# Substitutions in a nanobody against a tautomerase-like protein

The target is the tautomerase cis-CaaD-like domain-containing protein of Panagrolaimus sp. ES5.

Target sequence: MPFHRFYHSPGQFSKEDKQKLSEAITQLYIEAANLPAFYVVVQFIPIEENNFMVGSKSTNNFVRISIQHIARGFESYEQSKGFFKKYESILEPFIKDRGLDWEVEIEQIDRNLCHENGLSLPPSGSDAEKEWVRLNKAVPY

Starting nanobody, numbered sequentially: DVQLQESGGGLVQAGGSLRLSCAASGSVDSFDLMGWWRQAPGKEREFVARIKNDGSTLLADSVKGRFTISIDSAENTLALQMNRLKPEDTAVYYCFAKSVELYWGQGTQVTVSS

This is the structural model for those sequences.
């Protein structure tokens, strides 16, 4: 389950920006891994300037992005570079092009420690996963 | 150290036009991008527009078709042409310029009366 948290200054992203970012991020995982769309969760967390410190200084010009990936994620160092390139090109019109600095980090978790509506995740590429893709929801298998 | 100064703000009737300028103490061509943010009283700041050093532009959806951003190399200024102004456009408009460092202007007030 890709989980993307954007820690940002209030007003940094409009309602439309959030929708466009969420759609682009979801499409990234559909194209890369054919995941069910509902696996992709994107949250935007506004942080007031006096609560957001970078290098001990308050800022309203920095976006901190935490990504949580389920299971293995990347098989090679080159694959992870490819992900960052694609991901940061999605960010570009919303962050870099607006004069903002950012940091992206990825944390991996064990897929055996993730449930959807009380169900264990189906194996990648299994018939059950294909059914979850088609239905866009978790169903018993 | 770069200094940015906005000008051209003021009071205008709804449907009217204003042109904002941002003068830089260094060459406008030395930045990777320049642009505008705005903030209304009691509101969060909002991205308006930016222009890159290759001339490409990006405008917020709320101002597309009404605002135009440009660089005037002869005057060494960034400009924001604002047409068909609405009361919702009332704000302090801040110029920014970015290369390695991010620089801000002091802001200019735009007030759109109905």

All structures and binding effects described here are computed, and none has been measured.

Mutant 1. D32→Y replaces a CDR1 residue that has no stable contact with the target. Predicted binding is improved, and this becomes the working design. Y32 also lacks a stable contact, although nanobody K98 gains a hydrogen bond to the backbone of target G99. Any benefit is probably indirect.

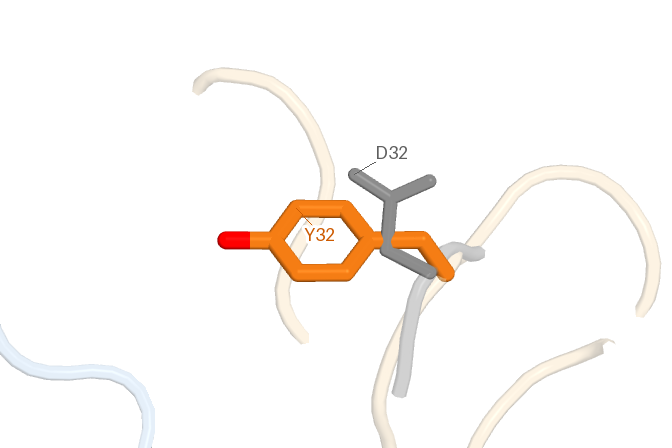
D32→Y, with no target residue near enough to draw; close-ups show old side chains in gray, new ones in orange and target residues in blue. In every panel, a dashed line is a polar contact in that particular model; a bond that most other predictions lack is treated as absent in the text.

Mutant 2. L33→N + L102→Q changes a CDR1 leucine resting on target D97 and a CDR3 leucine lying against target N61 and G99. Predicted affinity falls sharply, and neither substitution is kept. No reliable binding pose emerges. Polar amides may be poor replacements for this packing, but the two effects cannot be separated.

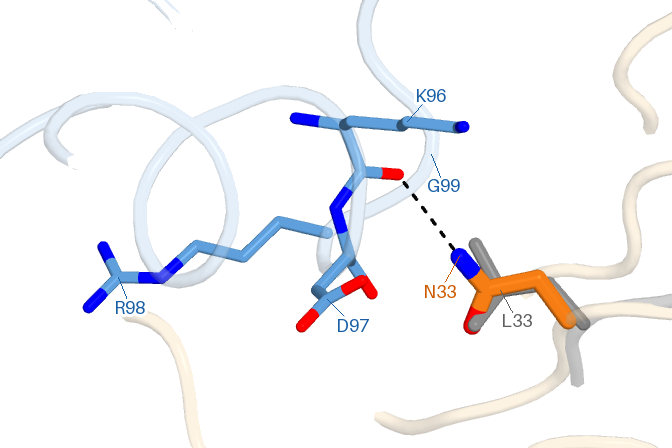
L33→N beside target K96, D97, R98 and G99.

Mutant 3. L33→V + E101→S shortens the side chain on target D97 and replaces a CDR3 glutamate with no lasting contact. Computed binding goes up substantially, and both enter the working design. V33 still meets D97, while S101 has no stable partner. Nanobody Y32 now hydrogen-bonds to target E92 and packs against E92 and K96, although nanobody E44 loses its contacts with target G11. The smaller valine may let CDR1 settle closer, but the contribution of each substitution is unknown.

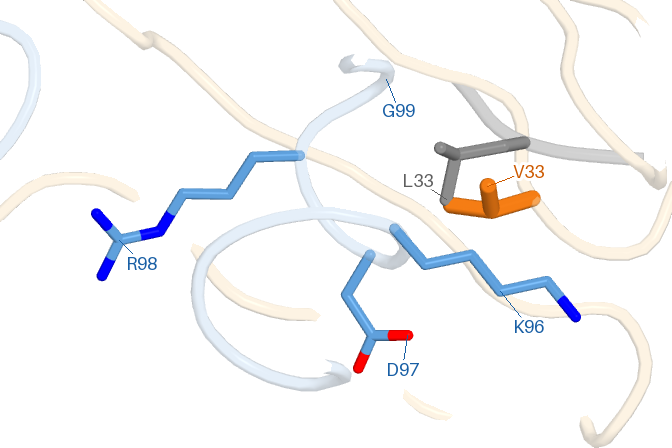
L33→V with target K96, D97, R98 and G99.

Mutant 4. K98→W + L102→G alters two CDR3 residues. The lysine lies against target K96, G99 and L100 and forms a salt bridge with D101; the leucine touches target N61, G99, L100 and D101. Predicted affinity increases, and both are carried forward. W98 packs against target K96, G99 and W102 and hydrogen-bonds to D101 and the L100 backbone. The backbone of G102 also bonds to target D101. The indole plausibly combines broad packing with a hydrogen-bond donor, while glycine may give it room.

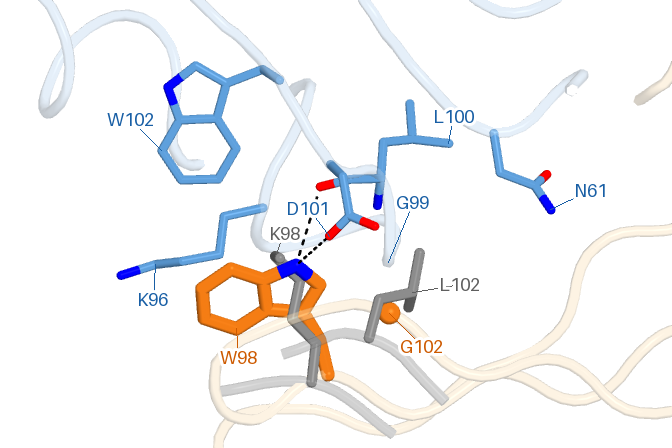
K98→W + L102→G with target N61, K96, G99, L100, D101 and W102.

Mutant 5. F96→H + S101→N changes a CDR3 ring that sits on target R98 and G99, and a serine that only grazes target D101. The mutant is predicted to bind much more weakly and is set aside. Its position on the target is uncertain. Histidine may be too polar for this patch, though the asparagine could also contribute.

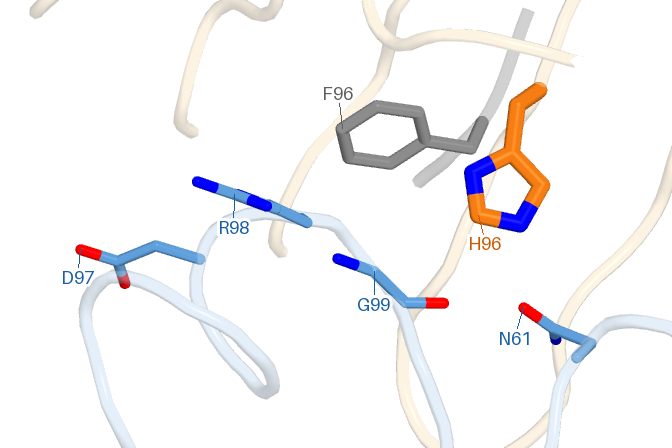
F96→H near target N61, D97, R98 and G99.

Mutant 6. N53→S shortens a CDR2 residue with no persistent target contact. Predicted binding is essentially unchanged, and the working design keeps N53. Serine finds no partner either, consistent with a position outside the interface.

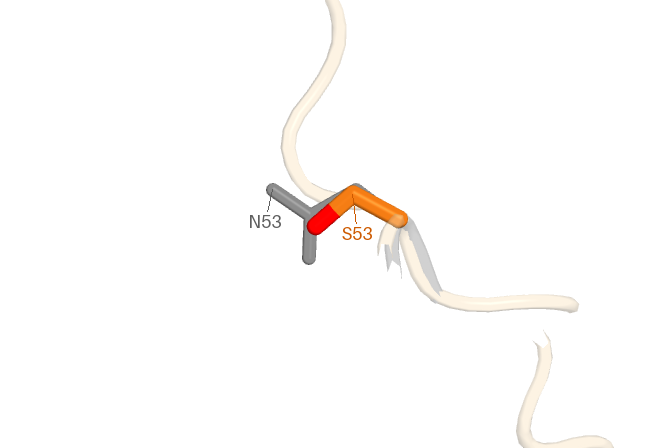
N53→S, with no target residue within drawing range.

Mutant 7. F96→D + G102→A replaces the ring on target R98 and G99 and the glycine whose backbone bonds to target D101. Computed binding goes down steeply, so the pair is dropped. The complex has no dependable pose. Aspartate removes most of the packing surface, which may outweigh any attraction to target R98, and alanine may constrain the loop.

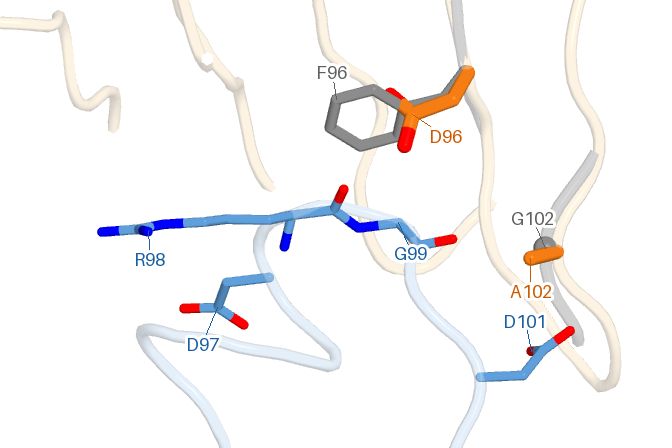
F96→D + G102→A, laid onto the working design's pose, with target D97, R98, G99 and D101.

Mutant 8. F96→L + G102→S acts on the same two positions, which face target R98, G99 and D101. Predicted affinity decreases greatly, and neither is retained. L96 reaches target G99 but not R98. S102 keeps the backbone bond to target D101 and adds another hydrogen bond to it, while nanobody W37 loses target Q12 and nanobody R45 loses its bond to target N61. The extra bond apparently cannot offset these losses.

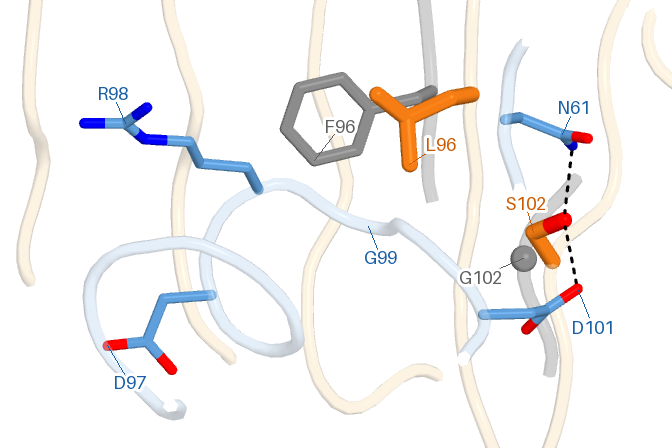
F96→L + G102→S with target N61, D97, R98, G99 and D101.

Mutant 9. Y32→D + G102→L restores two starting residues. In the working design, Y32 hydrogen-bonds to target E92 and D97 and leans on K96, and G102 bonds to target D101. Predicted binding is strongly reduced, and the reversions are discarded. No convincing pose is found. Leucine fitted at 102 alongside nanobody K98 but may crowd the loop with W98 present; losing the tyrosine could also matter.

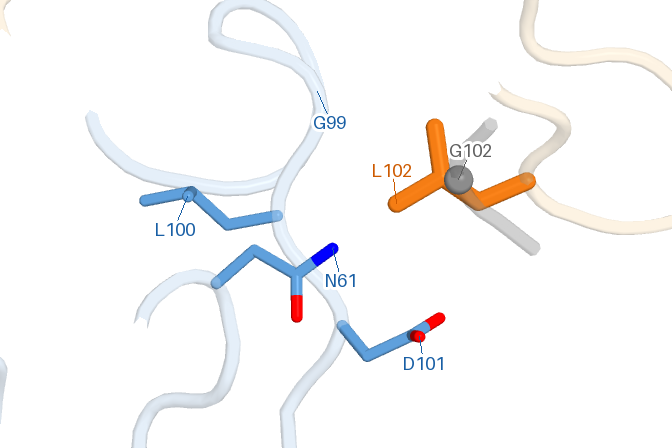
G102→L beside target N61, G99, L100 and D101.

Mutant 10. F96→M alone puts a flexible chain in place of the ring on target R98 and G99. Predicted affinity falls, and F96 stays. Methionine touches both residues, but nanobody W104 loses its packing on target L100, while Y32 gains packing on target E92. A flat, rigid ring probably supports this part of the interface better.

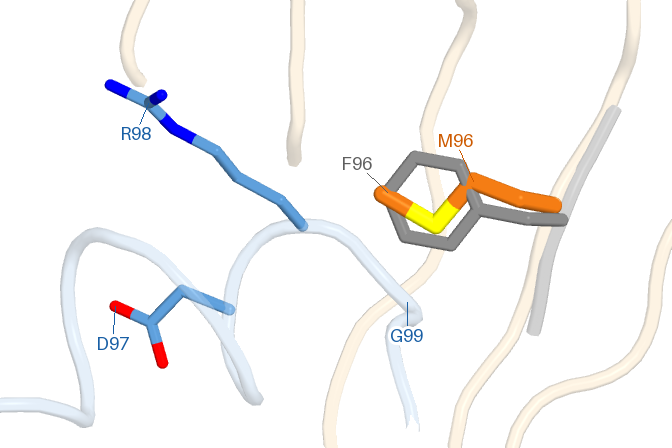
F96→M with target D97, R98 and G99.

Mutant 11. F96→L + S101→Y changes the residue covering target R98 and G99 and enlarges the one at the edge of target D101. Computed binding goes down markedly, and the working design stands. The pose cannot be assigned with confidence. Leucine is shared with mutant 8, which suggests that it fills the site poorly, though neither mutant isolates it.

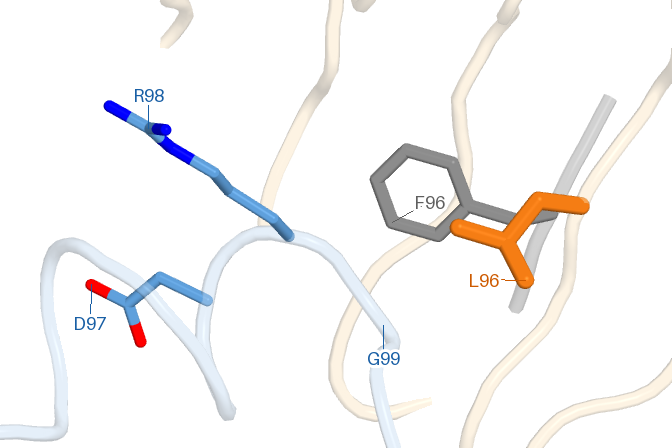
F96→L next to target D97, R98 and G99.

Mutant 12. F96→Y + W98→F adds a hydroxyl to the ring on target R98 and G99 and replaces the indole that bonds to target L100 and D101. This pair is predicted to bind far more weakly and is not adopted. The nanobody shifts: Y96 has no stable contact, F98 only brushes target N60 and N61, and the salt bridge from nanobody R50 to target D97 disappears. The added hydroxyl, the missing indole NH or both may be responsible.

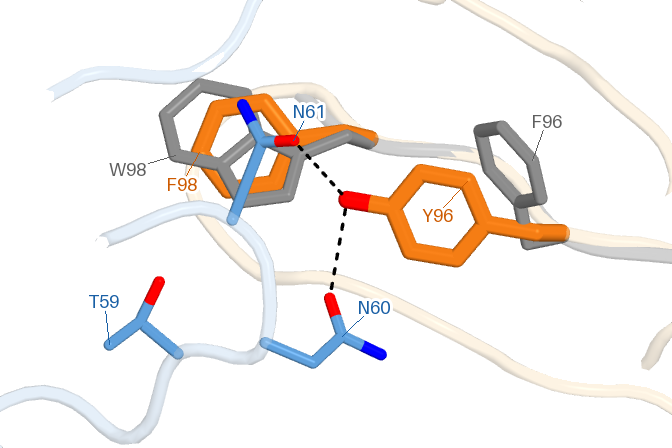
W98→F + F96→Y, with the working design laid onto the mutant's pose, near target T59, N60 and N61.

Mutant 13. Y32→D + S101→E removes the tyrosine contacting target E92, K96 and D97 and the serine skimming target D101. Predicted binding is about the same, so the working design is retained. D32 forms a salt bridge with target K96, which may compensate for the lost hydrogen bonds. E101 lies near the like-charged target D101 without an evident net penalty. This tolerance points toward G102→L as the main problem in mutant 9.

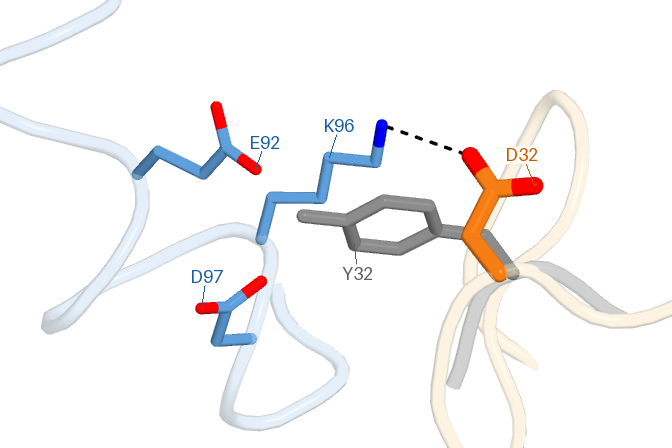
Y32→D with target E92, K96 and D97.

Mutant 14. Y32→D + G102→K replaces the same tyrosine and the glycine bonded to target D101. Predicted affinity decreases sharply, and both are left behind. No trustworthy pose results. Because D32 is tolerated in mutant 13, lysine is the likelier cause, its bulk perhaps outweighing any attraction to target D101.

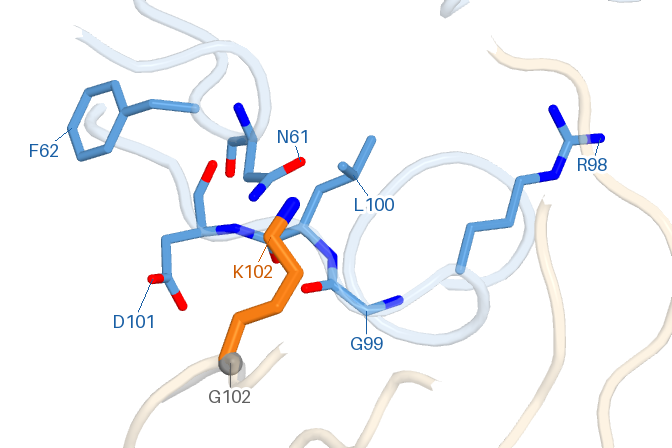
G102→K, laid onto the working design's pose, with target N61, F62, R98, G99, L100 and D101.

Mutant 15. Y32→I + F96→E exchanges two aromatic residues, one contacting target E92, K96 and D97 and the other target R98 and G99. Predicted binding is greatly reduced, and neither is kept. The binding mode is unresolved. Isoleucine cannot make the tyrosine's hydrogen bonds, and glutamate puts a charge at a site that seems to favor nonpolar packing.

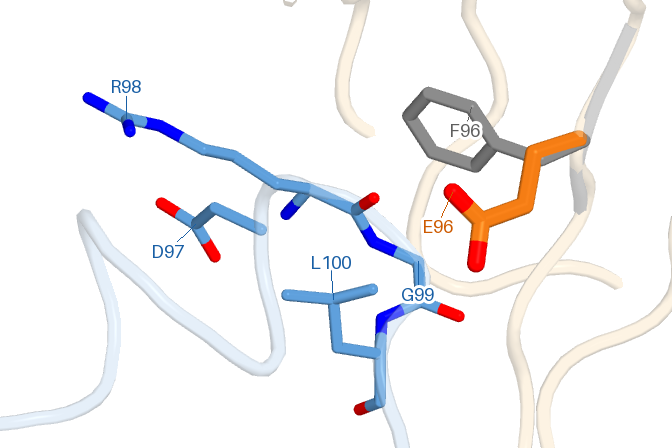
F96→E, laid onto the working design's pose, with target D97, R98, G99 and L100.

Mutant 16. F96→W enlarges the ring on target R98 and G99. Predicted affinity falls steeply, and phenylalanine remains. There is no reliable pose. As the only substitution, it shows that aromatic character is not enough in these predictions; the indole is probably too large.

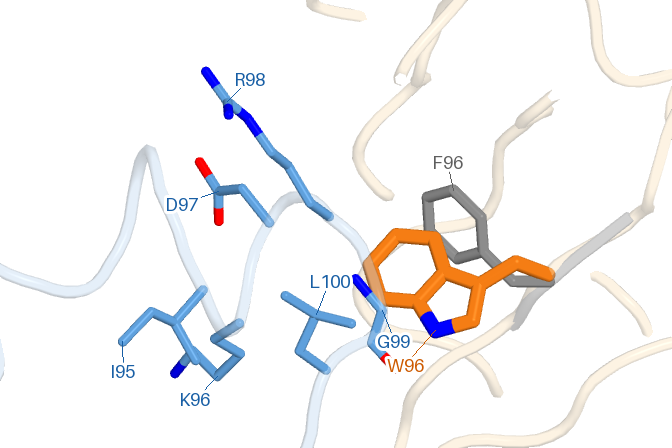
F96→W, laid onto the working design's pose, with target I95, K96, D97, R98, G99 and L100.

Mutant 17. F96→H + S101→A changes the ring over target R98 and G99 and trims the serine bordering target D101. Computed binding goes down by a wide margin, and the pair is rejected. The pose is again uncertain. A similar result with a different partner in mutant 5 suggests that histidine is the cause.

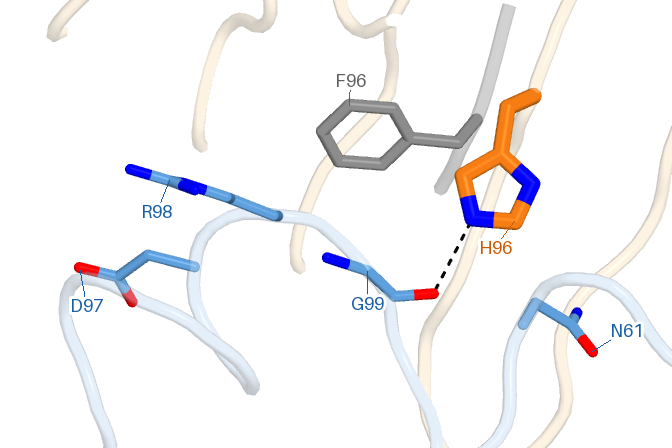
F96→H with target N61, D97, R98 and G99.

Mutant 18. Y32→D + W98→K reverts the tyrosine on target E92, K96 and D97 and the tryptophan spanning target K96 and G99 to W102. The mutant is predicted to bind much more weakly and is not kept. D32 and K98 form salt bridges with target K96 and D101, respectively. However, contact with target W102 disappears, nanobody G102 loses its bond to target D101, and nanobody W104 leaves target L100. Comparison with mutant 13 suggests that losing the tryptophan matters most.

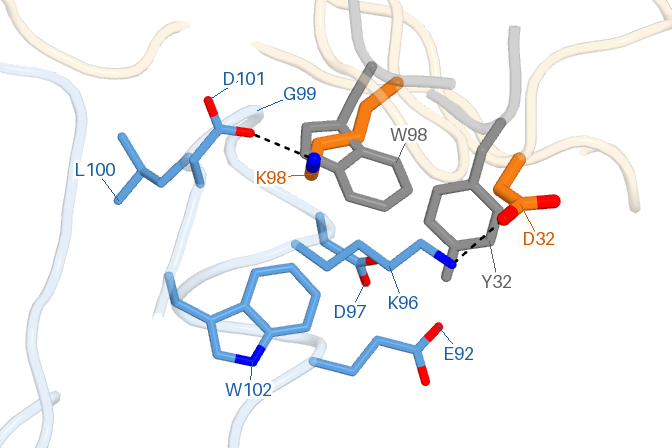
W98→K + Y32→D with target E92, K96, D97, G99, L100, D101 and W102.

The best design overall is mutant 4, which carries D32→Y + L33→V + K98→W + E101→S + L102→G. Its predicted affinity is far higher than that of the starting nanobody, and its interface is modelled with confidence.

Final sequence: DVQLQESGGGLVQAGGSLRLSCAASGSVDSFYVMGWWRQAPGKEREFVARIKNDGSTLLADSVKGRFTISIDSAENTLALQMNRLKPEDTAVYYCFAWSVSGYWGQGTQVTVSS

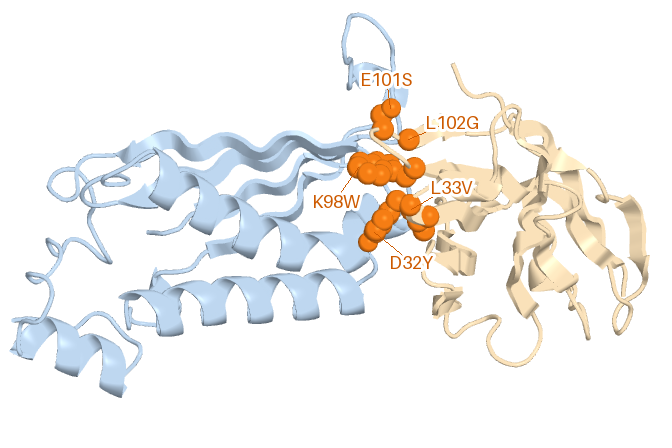
The final complex, with the target in pale blue, the nanobody in pale orange and side chains that differ from the start as orange spheres.

The predictions favor a binder that covers the target from K96 to W102. Nanobody position 96 is best served by phenylalanine over target R98 and G99, since every mutant with a smaller, larger, more flexible or more polar residue there fares worse. Tryptophan at 98, paired with glycine at 102, supplies packing and hydrogen bonds around target L100 and D101. In CDR1, the favored combination is a small nonpolar V33 against target D97 and a residue at 32 that engages target K96, either tyrosine or, with E101, aspartate.

Several residues that were never varied complete the modelled interface. Nanobody R50 and K52 provide positive charge for target D97, and K52 also pairs with E92. Framework W37 and F47 pack against target R98, E44 against P10 and G11, and W104 against N61, G99 and L100, while R45 hydrogen-bonds to N60 and N61.

Nanobody position 53 accepts serine, and 101 appears to accept serine or glutamate. The predictions argue against replacing F96, adding a side chain at 102 while W98 is present, or trading the packing of W98 for a salt bridge.